# Reshaping an antibody against a rhodanese-like protein

The target is a rhodanese-like domain-containing protein from Clostridiaceae.

Target sequence (residues named without a prefix): MYKDIDITESIKLIDENKDLIILDVRTEEEYKEDGYIKNAKLIPLGRLLFSIDELDGYEDSPILVYCRRGSRSMQACEILEDNGFTELYNMMGGFSKLVNEGPKELWNK

Starting antibody Fv (heavy chain H: and light chain L:, each numbered sequentially): VH: EVQLQQSGPDLVKPGASVKISCKTSGYTFIASRMHWVKQSHGKSLEWIGGIWAHSGKTSYNQKFKDKATMTVDKSSSTGYMELRSLTSEDSAVYYCTREDFPPYVPPYGIYWGQGTLVTVSS VL: DIQMTQTTSSLSASLGDRVTITCSASQGIFDSLNWYQQKPDGTVKLLIYYADDLESGVPSRFSGSGSGTDYSLTISNLEPEDIATYYCQQFYRGLWTFGGGTKLEIK

Predicted structure:
Amino acid sequence: MYKDIDITESIKLIDENKDLIILDVRTEEEYKEDGYIKNAKLIPLGRLLFSIDELDGYEDSPILVYCRRGSRSMQACEILEDNGFTELYNMMGGFSKLVNEGPKELWNK
Amino acid sequence: EVQLQQSGPDLVKPGASVKISCKTSGYTFIASRMHWVKQSHGKSLEWIGGIWAHSGKTSYNQKFKDKATMTVDKSSSTGYMELRSLTSEDSAVYYCTREDFPPYVPPYGIYWGQGTLVTVSS
Amino acid sequence: DIQMTQTTSSLSASLGDRVTITCSASQGIFDSLNWYQQKPDGTVKLLIYYADDLESGVPSRFSGSGSGTDYSLTISNLEPEDIATYYCQQFYRGLWTFGGGTKLEIK
């Protein structure tokens, strides 16, 4: 079962876990145009199932999944659970809330 | 454009079963989720369940768990819903939907079939 | 189960009016909400997804708003083709629930 976590918890998870996988499930346009969390791996939601092998070996690693506001990343967590991923975090509020409320050093534009 | 073509209409007797098909086009069907929705005459929309095309994994509304069975055939891009032990309460229009998650804008889409009228008569 | 309530089952308005249709969830759904239009012939279309994002091909006079448990659909300049029944639908954690619908009629 994945966990919905708020921006404060998400920031703490990023700061405290060097092994954290940060998964961006937005479109390529959003990634290129709006910015992204540093070290995030981009796999758009519509491509996630076909690209699941890009996450081989990380099935038991902590993965923070985000999108613009949290709905696509929730749906991505459903796909990942279905495919054997065991420690998933959905970032509620998404990139939009992080940009507006979080530290600037966590993301690039 | 994603299009969904449903079978029917169906006229069936009480106690029988009916299987509705929902054919859609396109390579991306495997990455989609299909849902089934009931609408009794003059009533609201009622979710029956959803099925992931790639795995066949289902989620059912508890109300329909013992009434409906959803399946998919990946090779024909077709979903199916079987309703069993039919009663007059099952007379309704049944819709299939396809929930898509494009990797481009707009990143979400839901497309509806034309509906299948099922009439259960004695 | 998450219950979705549209307290107004029927609404009459004049052409050109601004119309607002409301929808409440029994718990927070984190913007996991869609709005649909069902025409009298039974045709259903997605209008708004993720609470406030406009679907492709939907006129800009349609807009969505809200958060938490309370959501709204607004039509800013009512046109004759907007005669329909409007449904909200939540999809939090992959389970769907529809509101009861709001039938919009022209006076």
């Amino acid at each position: 079962m994945y966990k919905d976590i708020d921006i404060t918890e998400s920031i703490k998870l990023i700061d405290e876990n060097k092994d954290l996988i940060i998964l961006d499930v937005r479109t390529e346009e959003e990634y290129k145009e709006d910015g992204y969390i540093k070290n995030a791996k981009l796999i758009p939601l519509g491509r996630l199932l076909f690209s699941i092998d890009e996450l081989d070996g990380y099935e038991d690693s902590p993965i923070l999944v985000y999108c613009r506001r949290g709905s696509r990343s929730m749906q991505a967590c459903e796909i990942l659970e279905d495919n054997g991923f065991t420690e998933l975090y959905n970032m509620m509020g998404g990139f939009s809330k992080l940009v507006n409320e979080g530290p600037k050093e966590l993301w690039n534009k | 454009e994603v299009q969904l073509q449903q079978s029917g209409p169906d006229l069936v007797k009480p106690g029988a079963s009916v299987k509705i098909s929902c054919k859609t086009s396109g390579y991306t069907f495997i990455a989609s989720r299909m849902h089934w929705v009931k609408q009794s005459h003059g009533k609201s929309l009622e979710w029956i369940g959803g099925i992931w095309a790639h795995s066949g994994k289902t989620s059912y509304n508890q109300k329909f768990k013992d009434k409906a069975t959803m399946t998919v055939d990946k090779s024909s891009s077709t979903g199916y819903m079987e309703l069993r032990s039919l009663t007059s309460e099952d007379s309704a229009v049944y819709y299939c939907t396809r929930e898509d998650f494009p990797p481009y804008v707009p990143p979400y889409g839901i497309y509806w079939g034309q509906g299948t009228l099922v009439t259960v008569s004695s | 189960d998450i219950q979705m309530t549209q307290t107004t089952s029927s609404l009459s308005a004049s052409l050109g009016d601004r119309v607002t249709i409301t929808c409440s969830a029994s718990q927070g759904i984190f913007d996991s909400l869609n709005w649909y239009q069902q025409k009298p012939d039974g045709t259903v279309k997605l209008l708004i997804y993720y609470a406030d994002d406009l679907e492709s091909g939907v006129p800009s006079r349609f807009s969505g708003s809200g958060s938490g448990t309370d959501y709204s659909l607004t039509i800013s300049n009512l046109e004759p083709e907007d005669i329909a029944t409007y449904y909200c639908q939540q999809f939090y954690r992959g389970l769907w629930t529809f509101g009861g619908g709001t039938k919009l009629e022209i006076k």

Every structure and binding effect described here is predicted by computation rather than measured.

## 1. H:Y108L

This swap is predicted to be severely damaging relative to the starting design. H:Y108, in CDR-H3, only grazes Q75, yet with leucine the antibody cannot be placed reliably on the target. So faint a contact does not explain the loss.

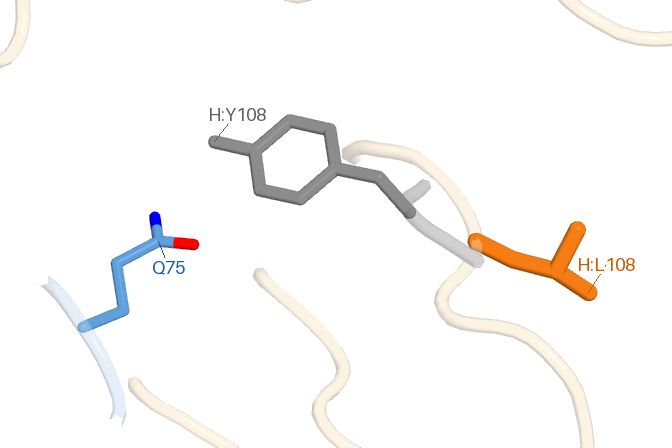
H:Y108L near Q75, overlaid on the earlier pose, with the old side chain gray, the new one orange and the target blue. Here and below, any dashes link polar atoms that lie close in one sampled model; a bond that most other predictions lack is treated as absent in the text.

## 2. H:S55T and L:D53H

Predicted affinity decreases, and both swaps are dropped. H:S55 in CDR-H2 lightly touches D82, as L:D53 in CDR-L2 does R69, while the mutant has no dependable modelled complex. Removing a negative charge near an arginine may hurt, but the two effects cannot be separated.

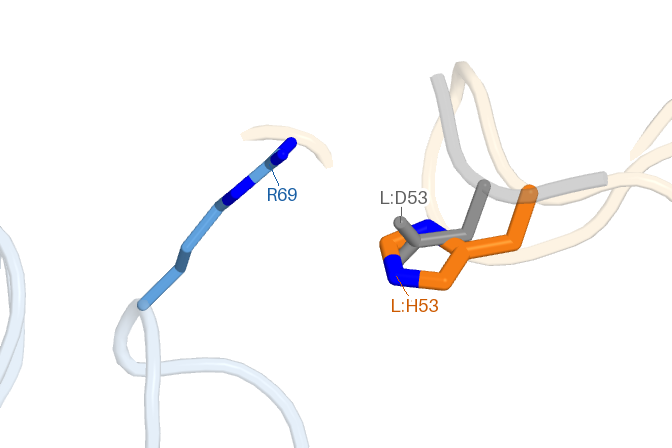
L:D53H beside target R69.

## 3. H:A31R and H:W52F

This pair is expected to reduce affinity sharply and is set aside. Originally, H:A31 in CDR-H1 rests against F50 and H:W52 in CDR-H2 against I79. The mutant's placement is uncertain, but a bulky charge at the first hydrophobic contact or a smaller ring at the second could be responsible.

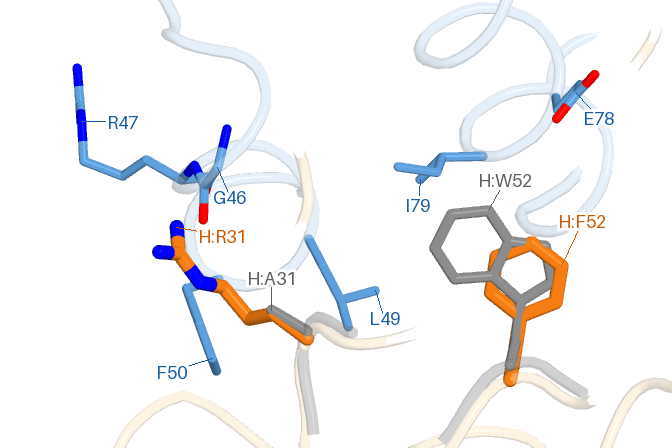
H:A31R and H:W52F overlaid on the earlier pose, near L49, F50, E78 and I79.

## 4. H:I30T

The swap is predicted to be tolerated, with essentially no change, so the starting design remains the running best. In CDR-H1, isoleucine lies against F50, whereas threonine just brushes G46. H:A31 shifts from F50 to G46, forming a backbone hydrogen bond, H:H54 picks up F50, and H:E99 loses its hydrogen bond to Q75. These gains and losses may cancel.

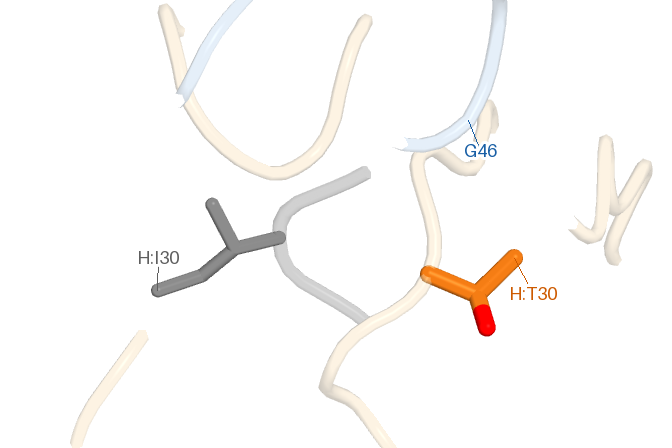
H:I30T near G46, with the old binder overlaid on the new pose.

## 5. H:H54K and L:F30Y

Predicted affinity increases, making this mutant the running best. In CDR-H2, histidine's contact with L49 gives way to a hydrogen bond from the longer, flexible lysine to N83. In CDR-L1, tyrosine keeps phenylalanine's contact with M92.

Elsewhere, H:W52 gains contact with D82 and L:F91 with Q75, and H:Y108 hydrogen-bonds to Q75. H:I30 leaves F50, H:P107 leaves R72, and H:F101 loses its backbone bond to G46. The N83 bond plausibly helps, though neither swap is tested alone.

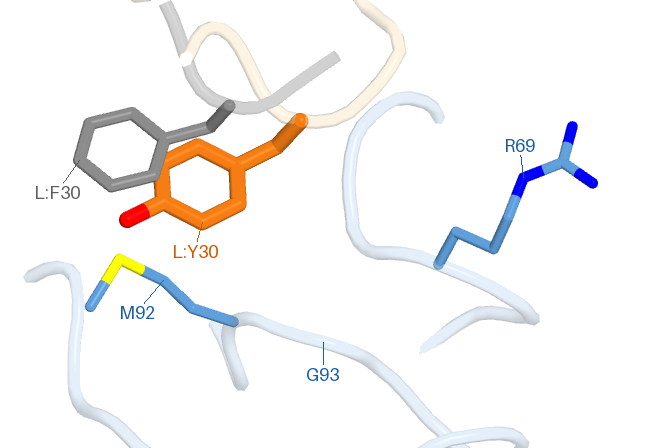
L:F30Y with target R69, M92 and G93.

## 6. H:K54L and L:Y30K

Predicted affinity decreases steeply, so H:K54 and L:Y30 stay. Leucine cannot form the side-chain hydrogen bond to N83, and lysine brings a charge where a ring lay against the nonpolar M92. Either could matter, but no trustworthy complex emerges to show the new contacts.

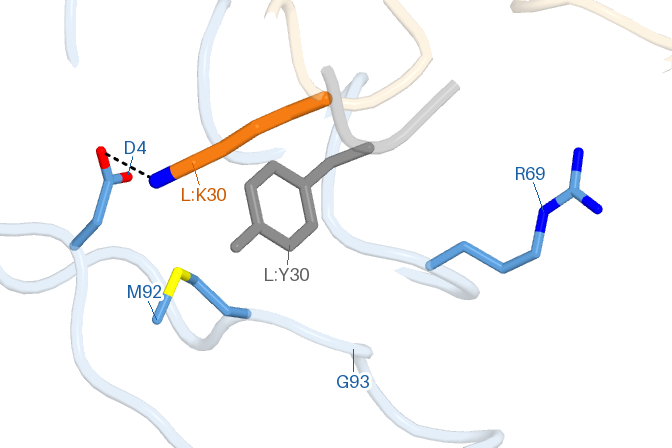
L:Y30K among target D4, R69, M92 and G93.

## 7. L:F91N

This CDR-L3 swap is predicted to be highly damaging and is discarded. The phenylalanine ring spans S71, M74 and Q75 on a target helix. Asparagine is probably too small and polar to cover that surface, although how this mutant would sit is unresolved.

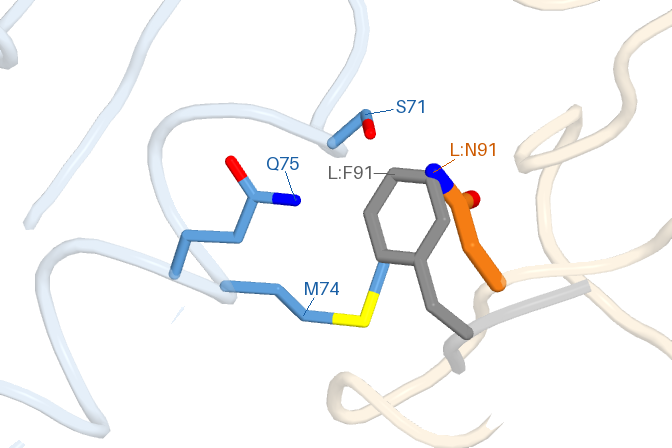
L:F91N facing target S71, M74 and Q75.

## 8. L:R93N

The swap is expected to reduce affinity greatly, and the running best stands. L:R93 in CDR-L3 lies along Y2, hydrogen-bonds to its backbone and forms a salt bridge with D4. The mutant yields no reliable arrangement, presumably because asparagine has neither the reach nor the charge for this role.

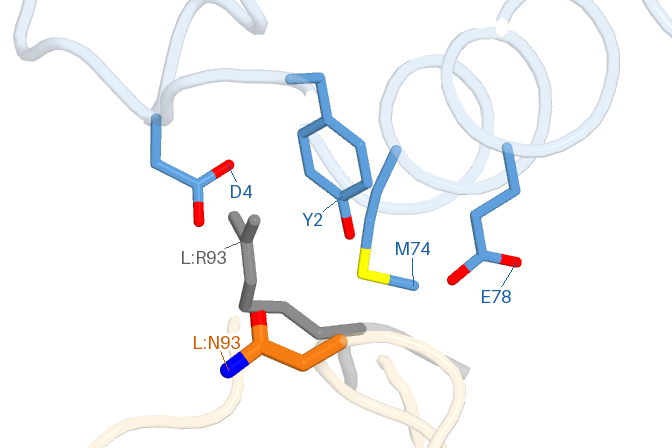
L:R93N with target Y2, D4, M74 and E78.

## 9. H:W52R and H:P103A

Together these swaps are predicted to be very damaging, and neither is kept. H:W52 covers I79 and D82, while H:P103 in CDR-H3 nestles against R47 and F50. Arginine could in principle pair with D82, but the mutant cannot be positioned with confidence. Losing the broad indole, the rigid proline or both may be the cause.

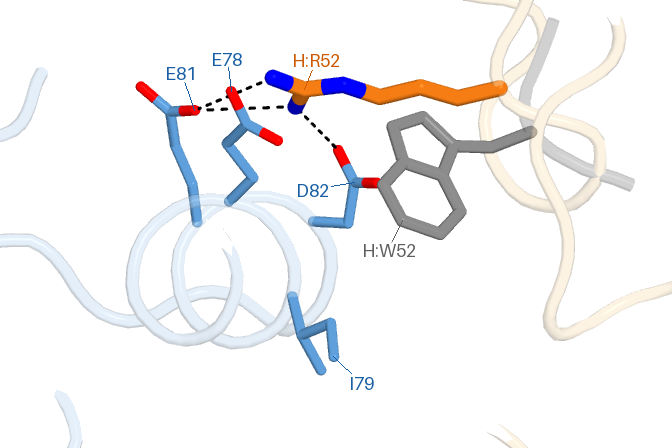
H:W52R beside target E78, I79, E81 and D82.

## 10. H:S55L and L:F91I

Predicted affinity decreases markedly, leaving the running best unchanged. H:S55 hydrogen-bonds to D82 by this stage, whereas leucine merely skims N83. Isoleucine at L:91 loses S71 and hardly reaches M74 and Q75.

H:K54 turns from N83 to L49 and H:I30 regains F50, but H:W52 loses D82 and H:Y108 its bond to Q75. Alongside mutant 7, this suggests that L:91 needs a ring as well as hydrophobicity, though H:S55L may share the blame.

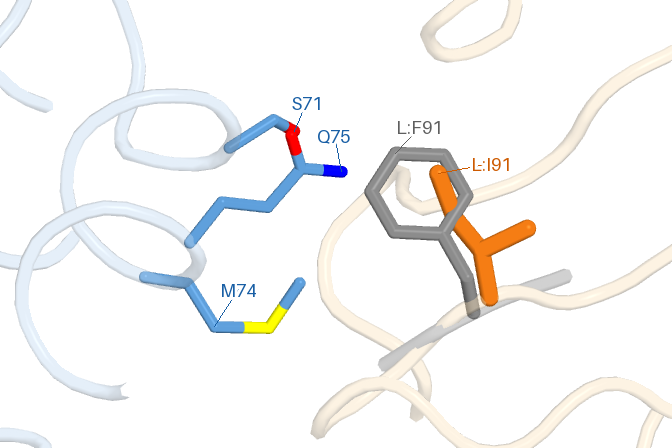
L:F91I against target S71, M74 and Q75.

## 11. H:K57R and L:R93M

This combination is expected to reduce affinity substantially and is not carried forward. H:K57 in CDR-H2 has only glancing contact with E81 and D82, and arginine preserves its charge. Methionine cannot reproduce the polar bonds of L:R93 to Y2 and D4. Mutant 8 makes that the likelier cause, though the new contacts cannot be established.

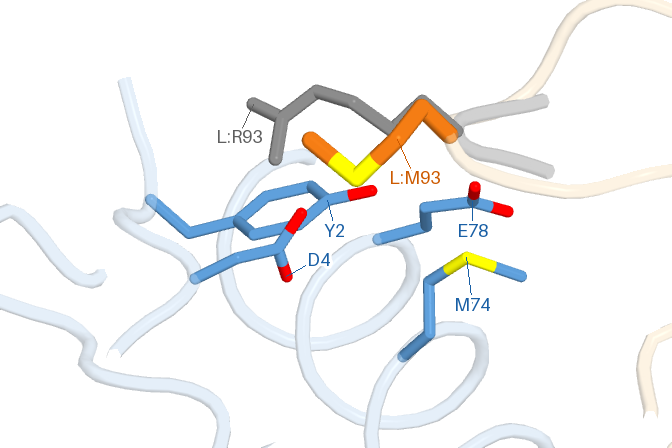
L:R93M overlaid on the earlier pose, near Y2, D4, M74 and E78.

## 12. L:Y92N

The swap is predicted to be damaging, so tyrosine stays. In CDR-L3, L:Y92 both leans on M74 and hydrogen-bonds to D4. Asparagine retains the M74 contact but loses the bond, probably because it is too short to bridge the two.

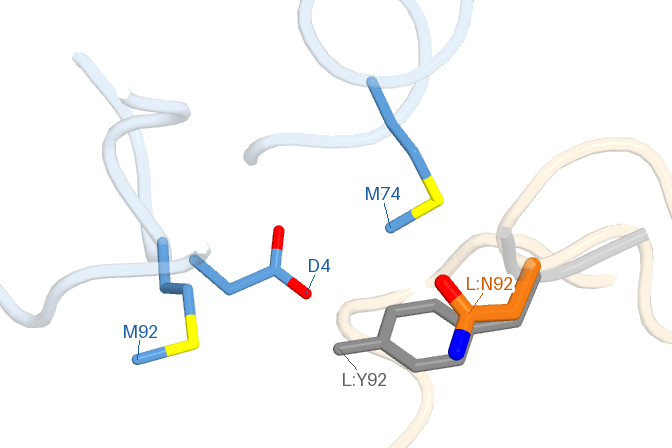
L:Y92N with target D4, M74 and M92.

## 13. H:P102D and H:P106E

These CDR-H3 swaps are expected to enhance affinity, and both enter the running best. H:P102 scarcely meets G46, whereas aspartate settles against F50. Neither residue at H:106 makes a lasting target contact. Elsewhere, L:S32 gains a hydrogen bond to S71 and H:P103 loses R47.

Removing prolines may let the loop relax, and negative charge may suit this arginine-rich surface. However, neither new residue forms a salt bridge with the target, and neither can be credited alone.

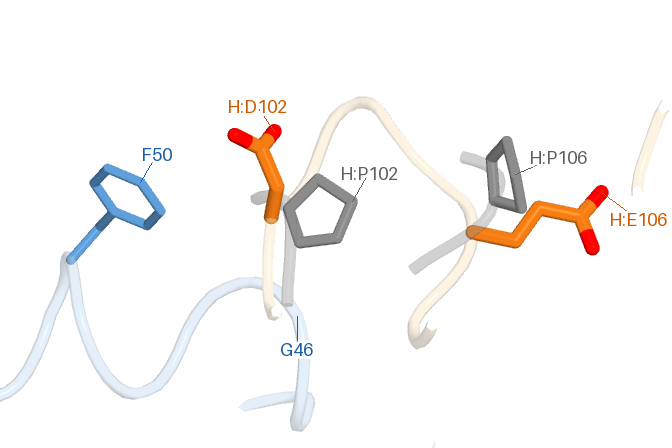
H:P102D and H:P106E, shown with target G46 and F50.

## 14. H:Y104G

This swap is predicted to be advantageous and joins the running best. Neither tyrosine nor glycine at this CDR-H3 position touches the target consistently, so contacts do not explain the gain. Glycine may permit a more favorable loop shape.

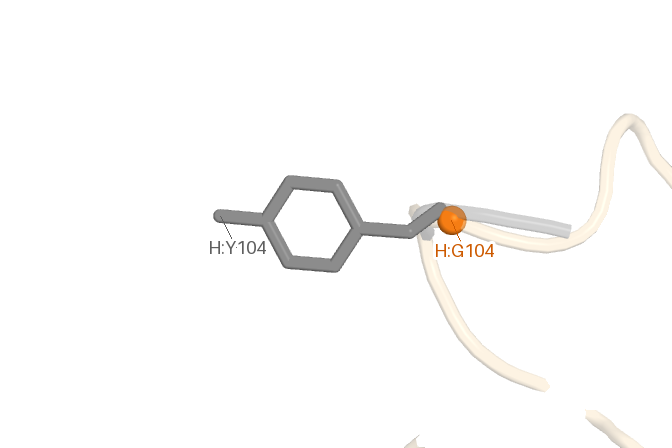
H:Y104G, with no target residue close enough to draw.

## 15. H:F101Y and L:Y30L

Predicted affinity increases with this pair, which becomes part of the running best. In CDR-H3, tyrosine preserves the ring's contacts with L45, Q75 and I79 and adds a hydrogen bond to Q75. Leucine at L:30 keeps M92 and also reaches G70, so a ring seems unnecessary there.

H:D102 gains a backbone hydrogen bond with G46, while Q75 loses its bond from H:E99 and its packing with H:Y108. Either swap, or both, could supply the benefit.

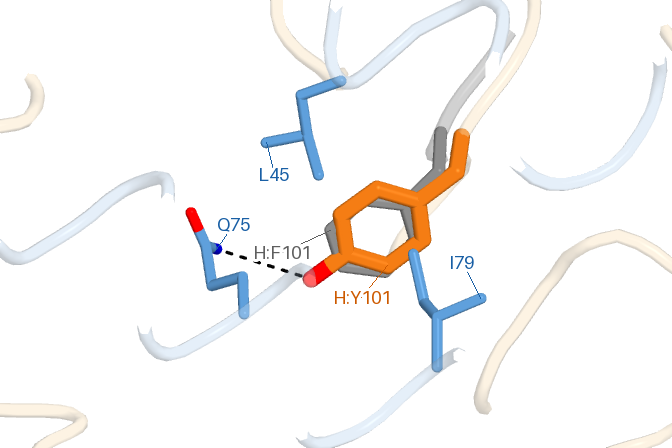
H:F101Y among target L45, Q75 and I79.

## The resulting design

Mutant 15 is the overall best, with far higher predicted affinity than the start and a confidently modelled interface. Its net changes are H:H54K, H:F101Y, H:P102D, H:Y104G, H:P106E and L:F30L.

Final sequence: VH: EVQLQQSGPDLVKPGASVKISCKTSGYTFIASRMHWVKQSHGKSLEWIGGIWAKSGKTSYNQKFKDKATMTVDKSSSTGYMELRSLTSEDSAVYYCTREDYDPGVEPYGIYWGQGTLVTVSS VL: DIQMTQTTSSLSASLGDRVTITCSASQGILDSLNWYQQKPDGTVKLLIYYADDLESGVPSRFSGSGSGTDYSLTISNLEPEDIATYYCQQFYRGLWTFGGGTKLEIK

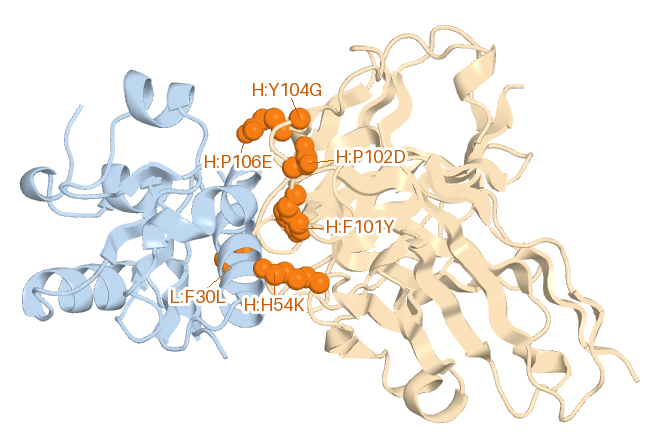
The final complex, with the target pale blue, the binder pale orange and side chains that differ from the start as orange spheres.

## What this target wants from a binder

The clearest evidence comes from single swaps in CDR-L3. The predictions favor an aromatic ring at L:91 over M74 and Q75, tyrosine at L:92 bridging M74 and D4, and arginine at L:93 engaging Y2 and D4. They also favor tyrosine over leucine at H:108, for unclear reasons.

Paired swaps give less direct support for tryptophan at H:52 over I79, hydrogen-bond donors at H:54 and H:55 for N83 and D82, tyrosine at H:101 for Q75, and an uncharged, hydrophobic side chain at L:30 against M92. The final model also matches charges: H:R33 and H:K57 pair with E78 and D82, while L:D31, L:D52 and L:D53 meet the R68 and R69 patch.

The predictions leave room for change at H:30 and favor a CDR-H3 with acidic residues at H:102 and H:106 and glycine at H:104. They argue against shrinking the CDR-L3 side chains at L:91 to L:93, removing the charge at L:93 and, more tentatively, replacing the polar CDR-H2 contacts with leucine.